This site on the site-specific integrase of Aliarcobacter butzleri posed a mixed chemical problem. Its helices and loops placed greasy side chains beside amides and charges, so a binder had to cover oily surface without stranding polar groups away from water.

The target sequence: MKKKKFTKIRENITEVEYQKLLIYLNGKEDLTTNTKNNLRKTFILLFFTGMRVNEVKQLKIKDINIIFEKEELIIVTHKTRKERKLFFSKEAIKQIKKHFVFDDNSKDEDFIITTKGNPLKTPNSSTFIAKVNSFIQEVLGHRYSSHSFRAE

The starting binder, a 123-residue nanobody: QVQLVETGGGLVQAGGSLRLSCVASGGTSNIFIMGWFRQAPGKERDFVAGILVVFGVTYYQDSVKGRFTISRDNAKNTVYLQMNSLKPEDTAVYYCKAERPSRLGGGGPGEVWGRGTLVTVSS

The two are predicted to dock like this:
């Protein structure tokens, strides 16, 4: 009997590599709790959605609700002001829901990726992207980096 | 609130075996990852083994591969560490760790640690 694969939009990170990132993150003791939470959320969302790291960083609770309800999300890039429409399978959403607890006290404008747990603040984009890439390289090796998480 | 209780530590001669247990209580059974860590006197706490509960995938630090086995009883919210071919270098306090699913929009940690159980391996 073949193991059923998770639905994946991006092809650069395999299921085994994704699982390795999560297990190694669990074992890291030299990162703050907030940093570990941000990285975990990011890897889960990247694996199931095909979003870019900077797009994940900008997500708010209202965006997650739209994804869960409509199975799609429209993202507007600051650089070009162009819309980017993403589609999500029901299986991908089911898998995302397994990895997240929905907090009834969260507000629509709260960020998913926060600075020191403050829902109104999100980290600097270049700093956060660097943390993501550094952790990926530590776990998977130097050949793994921004080619999996580059914009566009 | 989730609490973790480790049992099964003790004194054993080199080459012997021990089985550690970690029982989770006080919450739903939606724990995402469970793992074992150890801390020898004067050293940093080290990862030993982990299990992705949803997928059943296990991972081991190289020094324990082939000797230690992590497993989980989903019905009992219990994780085990079977330790075989024990060496004096395995002497440490062994801690269980559980991670719950991440909170969306939340700041609080999803991590819970047990108090630890002492394993002493004599030569």
């Amino acid at each position: 009997m073949k193991k059923k694969k998770f639905t994946k939009i991006r092809e650069n990170i395999t299921e085994v590599e994704y699982q390795k990132l999560l297990i190694y993150l669990n074992g890291k003791e030299d990162l703050t709790t907030n940093t570990k939470n941000n990285l975990r959320k990011t890897f889960i969302l990247l694996f199931f959605t095909g979003m870019r790291v900077n797009e994940v960083k900008q997500l708010k609770i209202k965006d997650i609700n739209i994804i869960f309800e409509k199975e799609e999300l429209i993202i507007v890039t600051h650089k070009t002001r162009k819309e980017r429409k993403l589609f999500f399978s029901k299986e991908a959403i089911k898998q995302i829901k397994k990895h997240f607890v929905f907090d009834d006290n969260s507000k629509d404008e709260d960020f998913i990726i926060t600075t020191k747990g403050n829902p109104l603040k999100t980290p600097n984009s270049s700093t956060f992207i660097a943390k993501v890439n550094s952790f990926i390289q530590e776990v998977l090796g130097h050949r793994y980096s921004s080619h999996s998480f580059r914009a566009e | 609130q989730v609490q973790l209780v480790e049992t099964g530590g003790g004194l054993v001669q080199a080459g012997g075996s021990l089985r550690l247990s970690c029982v989770a209580s006080g919450g739903t059974s939606n724990i995402f990852i469970m793992g074992w860590f150890r801390q020898a006197p004067g050293k940093e706490r080290d990862f030993v083994a982990g299990i992705l509960v949803v997928f059943g995938v296990t991972y081991y630090q190289d020094s324990v591969k082939g000797r230690f086995t992590i497993s989980r009883d989903n019905a009992k919210n219990t994780v085990y560490l079977q330790m075989n071919s024990l060496k004096p270098e395995d002497t440490a306090v062994y801690y269980c760790k559980a991670e719950r699913p991440s909170r969306l929009g939340g700041g609080g940690p999803g991590e819970v640690w047990g108090r630890g159980t002492l394993v002493t391996v004599s030569s």

All structures and binding effects here were predicted, and none were measured. A script chose the swaps and applied them to the incumbent, the best design so far. Numbering runs sequentially along each chain and follows no antibody scheme.

## Step 1: Position 59

Swapping Y to G at position 59, in CDR2, was predicted to tighten binding. The tyrosine had rested against target K20, I23 and Y24 and hydrogen-bonded to Y24, whereas glycine only grazed the latter two. However, the backbone of binder Y60 gained a hydrogen bond to target Y24, suggesting that removing the ring let the main chain settle against the helix. The swap was kept.

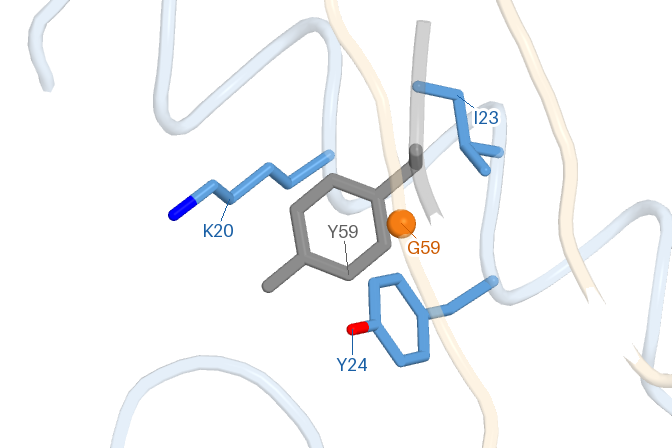
Y to G at position 59, with the old side chain gray, the new residue orange and target K20, I23 and Y24 blue. Each close-up shows one of several predicted models, with close polar atoms joined by dashes; the description keeps to bonds found in a majority of the models.

## Step 2: Position 104

L to V at position 104, in CDR3, produced looser predicted binding than the incumbent. Valine still touched target F100, F102 and I112, but lost contact with I64 and a backbone hydrogen bond to K41. The shorter side chain probably filled this hydrophobic pocket less well. Leucine stayed.

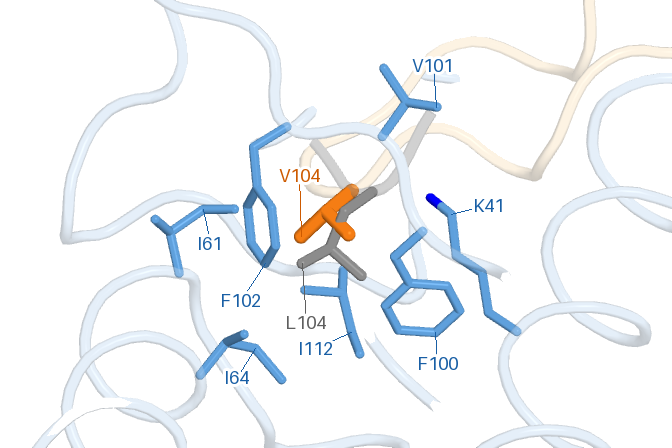
L to V at position 104, beside target I64, F100, F102 and I112.

## Step 3: Position 59

With G to S at position 59, the binder was expected to bind less avidly. Serine leaned on target I23, but the bond from binder Y60 to target Y24 disappeared. Even a small side chain seemed to get in the way, and glycine stayed.

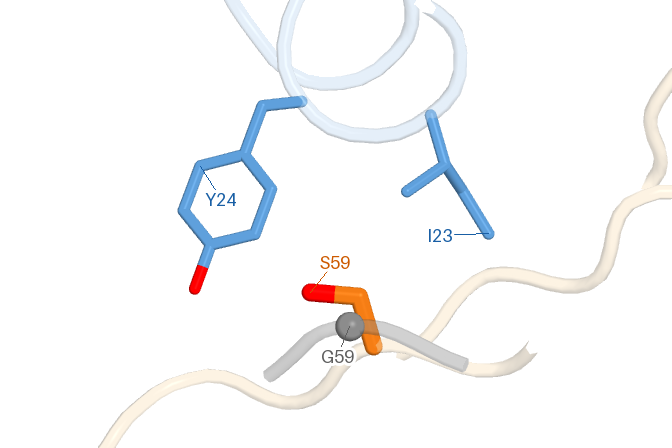
G to S at position 59, beside target I23 and Y24.

## Step 4: Positions 101 and 106

After P to N at position 101 and G to L at position 106, the modelled binder held on more loosely than the incumbent. Both CDR3 positions gained contact: asparagine hydrogen-bonded to the backbone of target K98, and leucine reached target P119. Elsewhere, binder L104 lost its backbone bond to target K41. Neither swap could be blamed alone, and both were dropped.

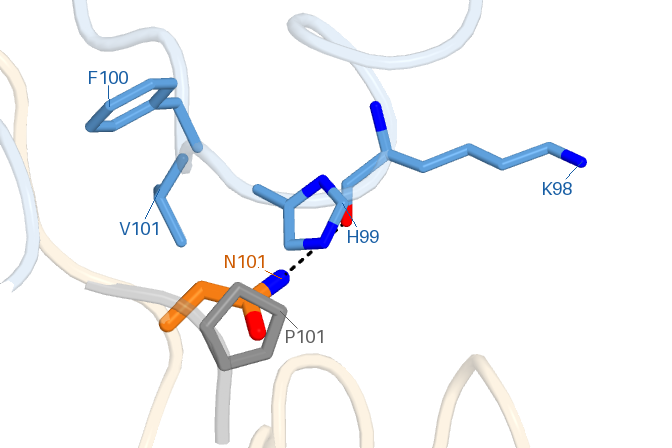
P to N at position 101, beside target K98, H99, F100 and V101.

## Step 5: Positions 55 and 108

Adding F to Y at position 55 and G to D at position 108 made predicted binding tighter. In CDR2, tyrosine kept the ring's contact with target Q19 and added a hydrogen bond to target H99, something a phenylalanine side chain cannot offer. In CDR3, aspartate met target T33, where glycine had only brushed N37. Both were carried forward, their separate shares unknown.

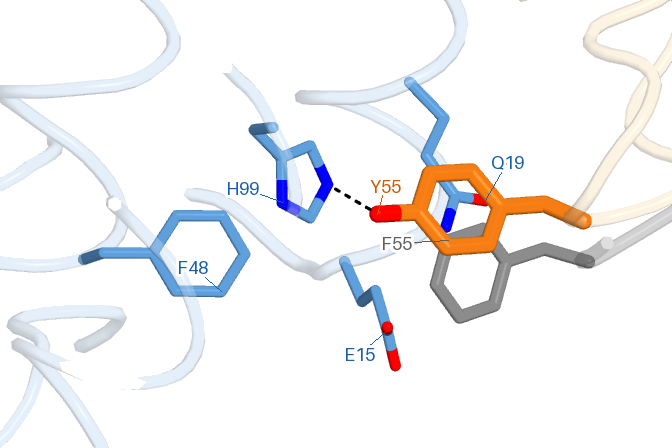
F to Y at position 55, beside target Q19 and H99.

## Step 6: Position 104

Compared with the incumbent, L to S at position 104 produced far looser computed binding. Serine preserved the backbone pairing with target V101 and contact with F102, but gave up F100 and I112. A small polar group presumably left this oily pocket largely empty. Leucine was retained.

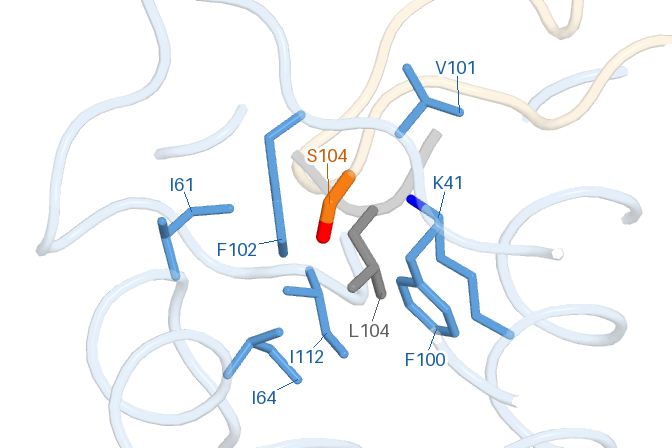
L to S at position 104, beside target F100, V101, F102 and I112.

## Step 7: Positions 50 and 59

With G to A at both positions 50 and 59, the binder was predicted to bind less avidly. Each new CDR2 methyl group touched target I23, yet binder Y60 again lost its bond to target Y24. That echoed serine at 59, although position 50 may also have contributed. Both glycines stayed.

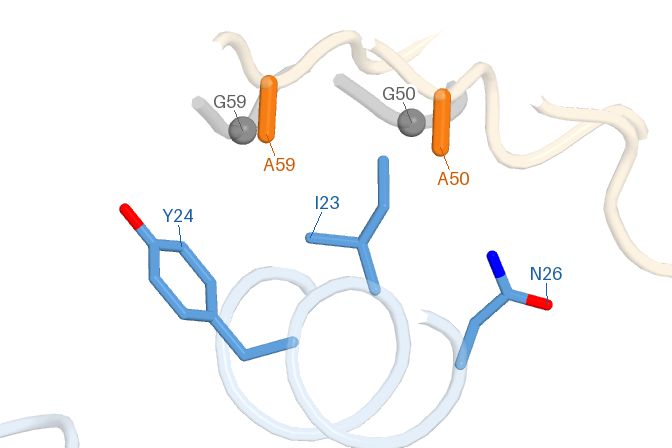
G to A at positions 50 and 59, beside target I23, Y24 and N26.

## Step 8: Positions 105 and 108

After G to Y at position 105 and D to Q at position 108, the predicted hold was looser than the incumbent's. Tyrosine lay against target D103 and S106 but lacked glycine's backbone hydrogen bond to S106. Glutamine left target T33 without finding a steady partner, and binder Y55 lost its bond to target H99. Either CDR3 swap could have been responsible, and neither was kept.

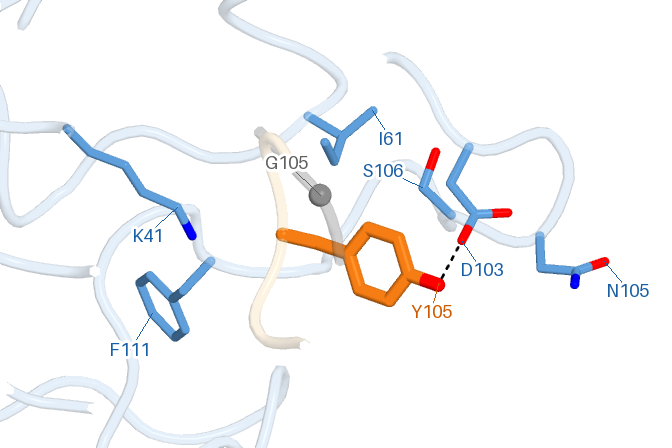
G to Y at position 105, beside target D103 and S106.

## Step 9: Positions 59 and 105

Adding G to F at position 59 and G to N at position 105 was expected to weaken binding. Phenylalanine reached target K20 and I23, and asparagine met target I61 and S106. The binder's backbone bonds to target Y24 and S106 both vanished, apparently a poor trade for new side-chain contact. The pair was discarded.

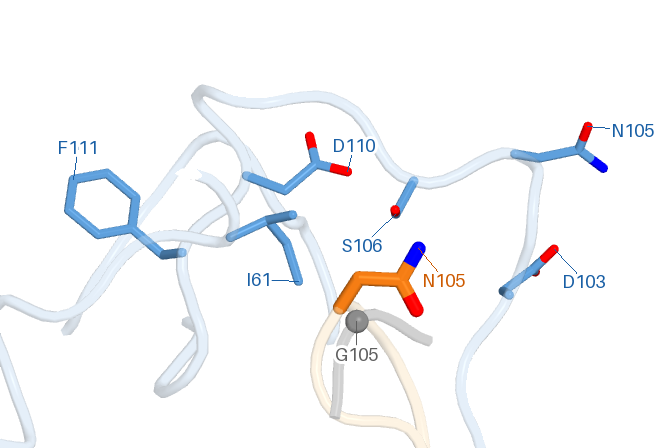
G to N at position 105, beside target I61 and S106.

## Step 10: Position 102

S to P at position 102, in CDR3, produced tighter predicted binding than the incumbent. Serine's hydrogen bond to target R40 gave way to packing against R40 and I44, while contact with target F100 and backbone pairing with target V101 survived. The ring plausibly suited this partly nonpolar surface and may also have stiffened the loop. Proline joined the incumbent.

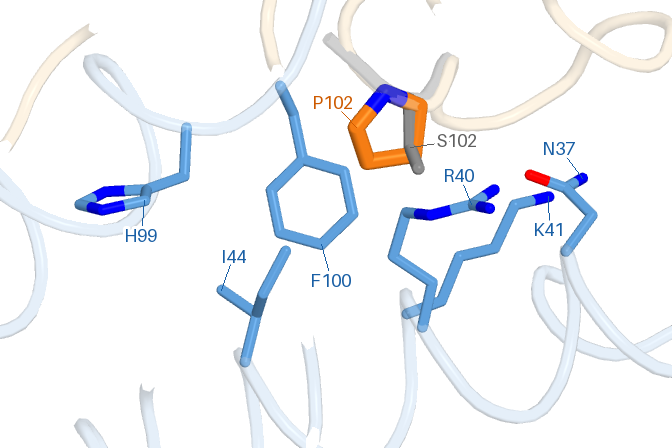
S to P at position 102, beside target R40, I44 and F100.

## Step 11: Position 35

With G to N at position 35, in CDR1, the modelled binder bound less avidly. Asparagine hydrogen-bonded to target N26, which glycine had hardly reached. But binder I33 lost target I23, and binder Y60 lost its bond to target Y24, so the new bond may have cost the surrounding fit. Glycine stayed.

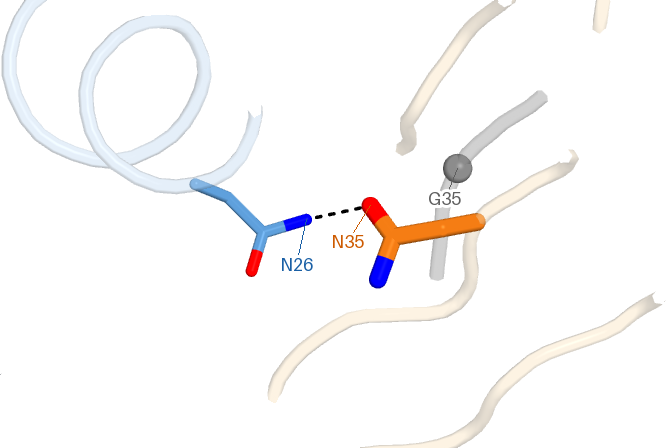
G to N at position 35, beside target N26.

## Step 12: Positions 50 and 57

After G to W at position 50 and V to H at position 57, the binder was predicted to hold on far more loosely than the incumbent. Tryptophan pressed against target I23 and N26, while histidine left target I23 and hydrogen-bonded to Q19. Binder F32, I33 and F37 all lost contacts, as though the added CDR2 bulk had pried the surfaces apart. Both swaps were dropped.

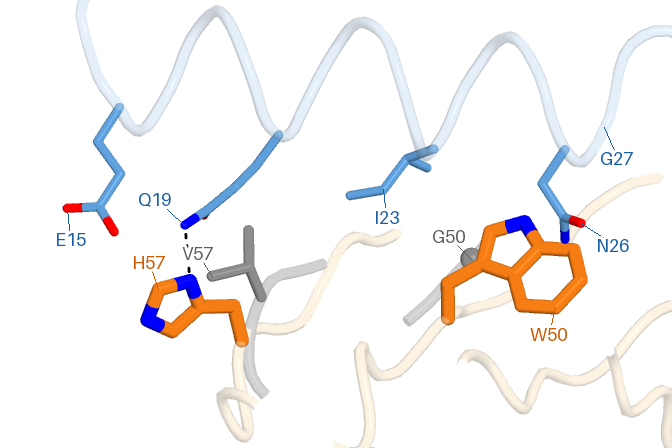
G to W at position 50 and V to H at position 57, beside target Q19, I23 and N26.

## Step 13: Positions 102 and 103

Adding P to S at position 102 and R to V at position 103 left predicted binding about the same. Serine gave up target I44 but hydrogen-bonded to target N37 and R40. Valine lost arginine's salt bridge to target D103 while keeping the backbone bond to K41. Since proline had beaten serine earlier, valine may have compensated, but it was never tested alone. The incumbent stood.

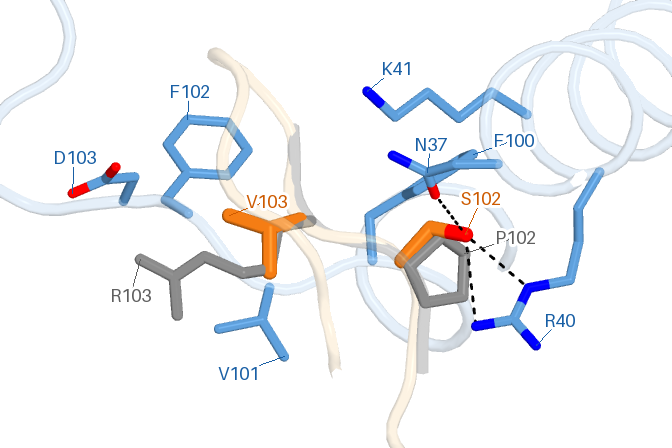
P to S at position 102 and R to V at position 103, beside target N37, R40, K41 and D103.

## Step 14: Position 57

Against the incumbent, V to S at position 57 produced tighter computed binding. Valine had touched target Q19 and I23. Serine left I23 and hydrogen-bonded to Q19, while binder Y55 gained contact with target Y18. A small hydroxyl seemed to suit the neighbouring amide. Histidine had also bonded there, but its effect could not be separated from the accompanying tryptophan. Serine was kept.

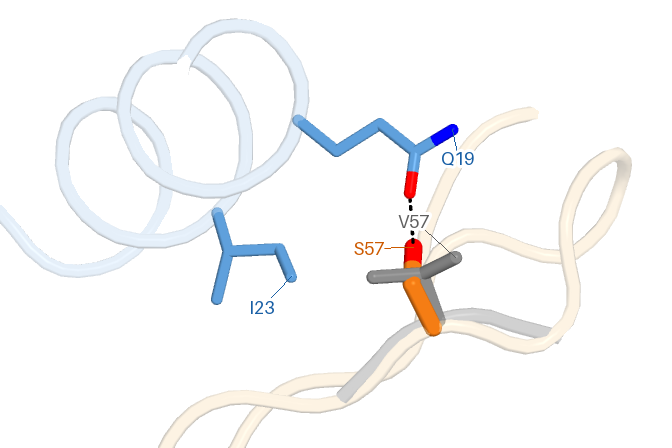
V to S at position 57, beside target Q19 and I23.

## Step 15: Position 101

With P to V at position 101, the binder was expected to bind much as before. Valine extended proline's contact with target V101 to target H99 and F100, but binder P102 lost target I44. Gain and loss may have cancelled, and proline remained.

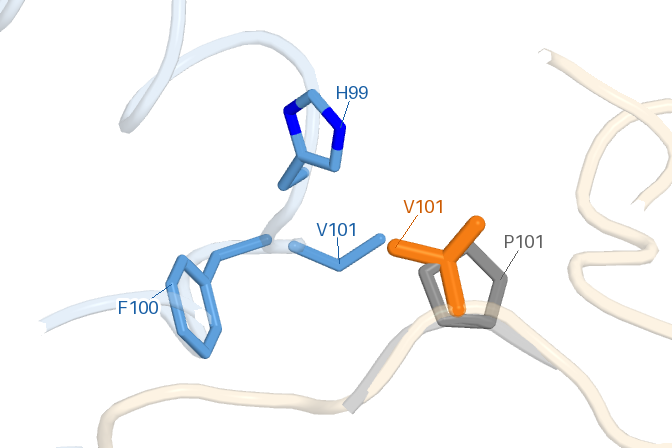
P to V at position 101, beside target H99, F100 and V101.

## Step 16: Position 105

After G to L at position 105, the modelled binder held on more loosely than the incumbent. Leucine settled against target I61, S106 and D110, a patch glycine had only skimmed, but binder Y55 lost packing with target Y18 and H99. Bulk here may have shifted the wider interface. Glycine stayed.

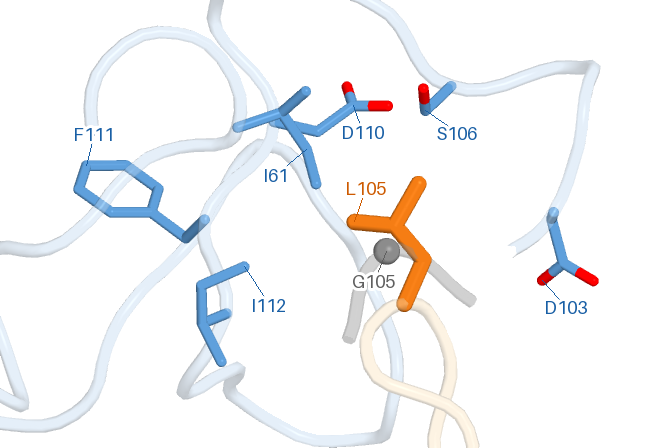
G to L at position 105, beside target I61, S106 and D110.

## Step 17: Positions 59 and 101

Adding G to Y at position 59 and P to V at position 101 weakened predicted binding. Tyrosine again covered target I23 and Y24, valine again reached target H99 and F100, and binder S57 lost packing with target Q19. Valine alone had been neutral, which pointed to tyrosine. The loss did not trace to binder Y60's bond this time, so that bond could not fully explain glycine's advantage. Neither swap was kept.

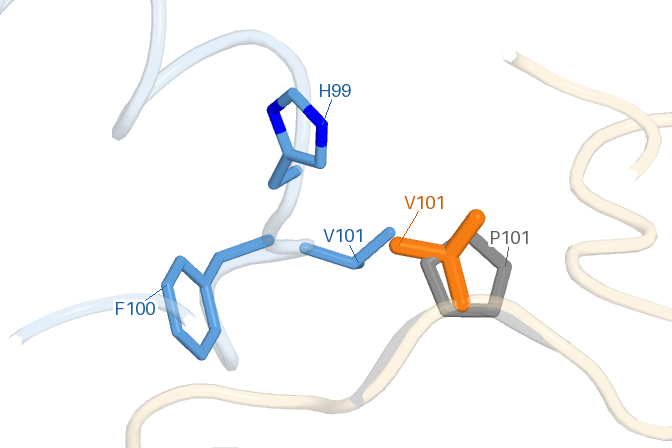
P to V at position 101, near target H99, F100 and V101.

## What this target wants

The best design emerged from step 14: QVQLVETGGGLVQAGGSLRLSCVASGGTSNIFIMGWFRQAPGKERDFVAGILVVYGSTGYQDSVKGRFTISRDNAKNTVYLQMNSLKPEDTAVYYCKAERPPRLGGGDPGEVWGRGTLVTVSS

It carried Y to G at position 59, F to Y at 55, G to D at 108, S to P at 102 and V to S at 57. Its interface was modelled with confidence, and its predicted binding was far better than the starting binder's.

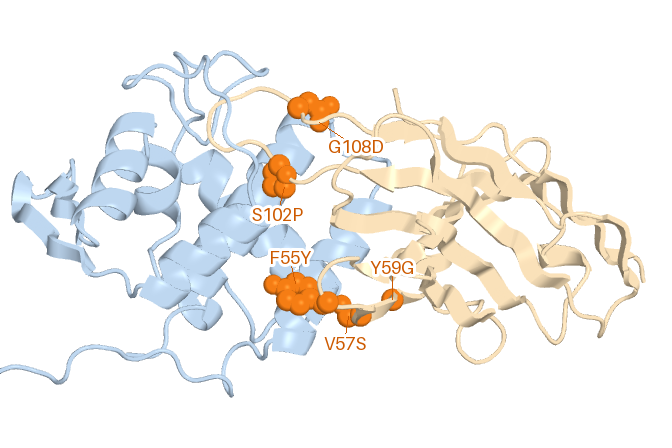
The final complex, with the target pale blue, the binder pale orange and side chains that differ from the start as orange spheres.

In CDR3, the predictions favored leucine at 104, large and greasy enough for the pocket around target F100, F102 and I112, and proline at 102 against target R40 and I44. Both residues paired their backbones with target V101. Binder position 101 tolerated valine, as did 103 in a paired swap.

In CDR2, they favored glycine at 59, with the neighbouring Y60 backbone bonded to target Y24, and a small hydrogen-bonding side chain at 57 facing target Q19. Tyrosine at 55, bonded to target H99, and aspartate at 108 in CDR3, against target T33, were favored as a pair.

The predictions argued against shrinking binder L104, especially to a polar residue, and against replacing the glycines at 35, 59 and 105. Replacing those at 50 and 106 also fared poorly, though only paired swaps tested them. Side chains added at these glycines made new contacts, but repeatedly came with the loss of existing ones.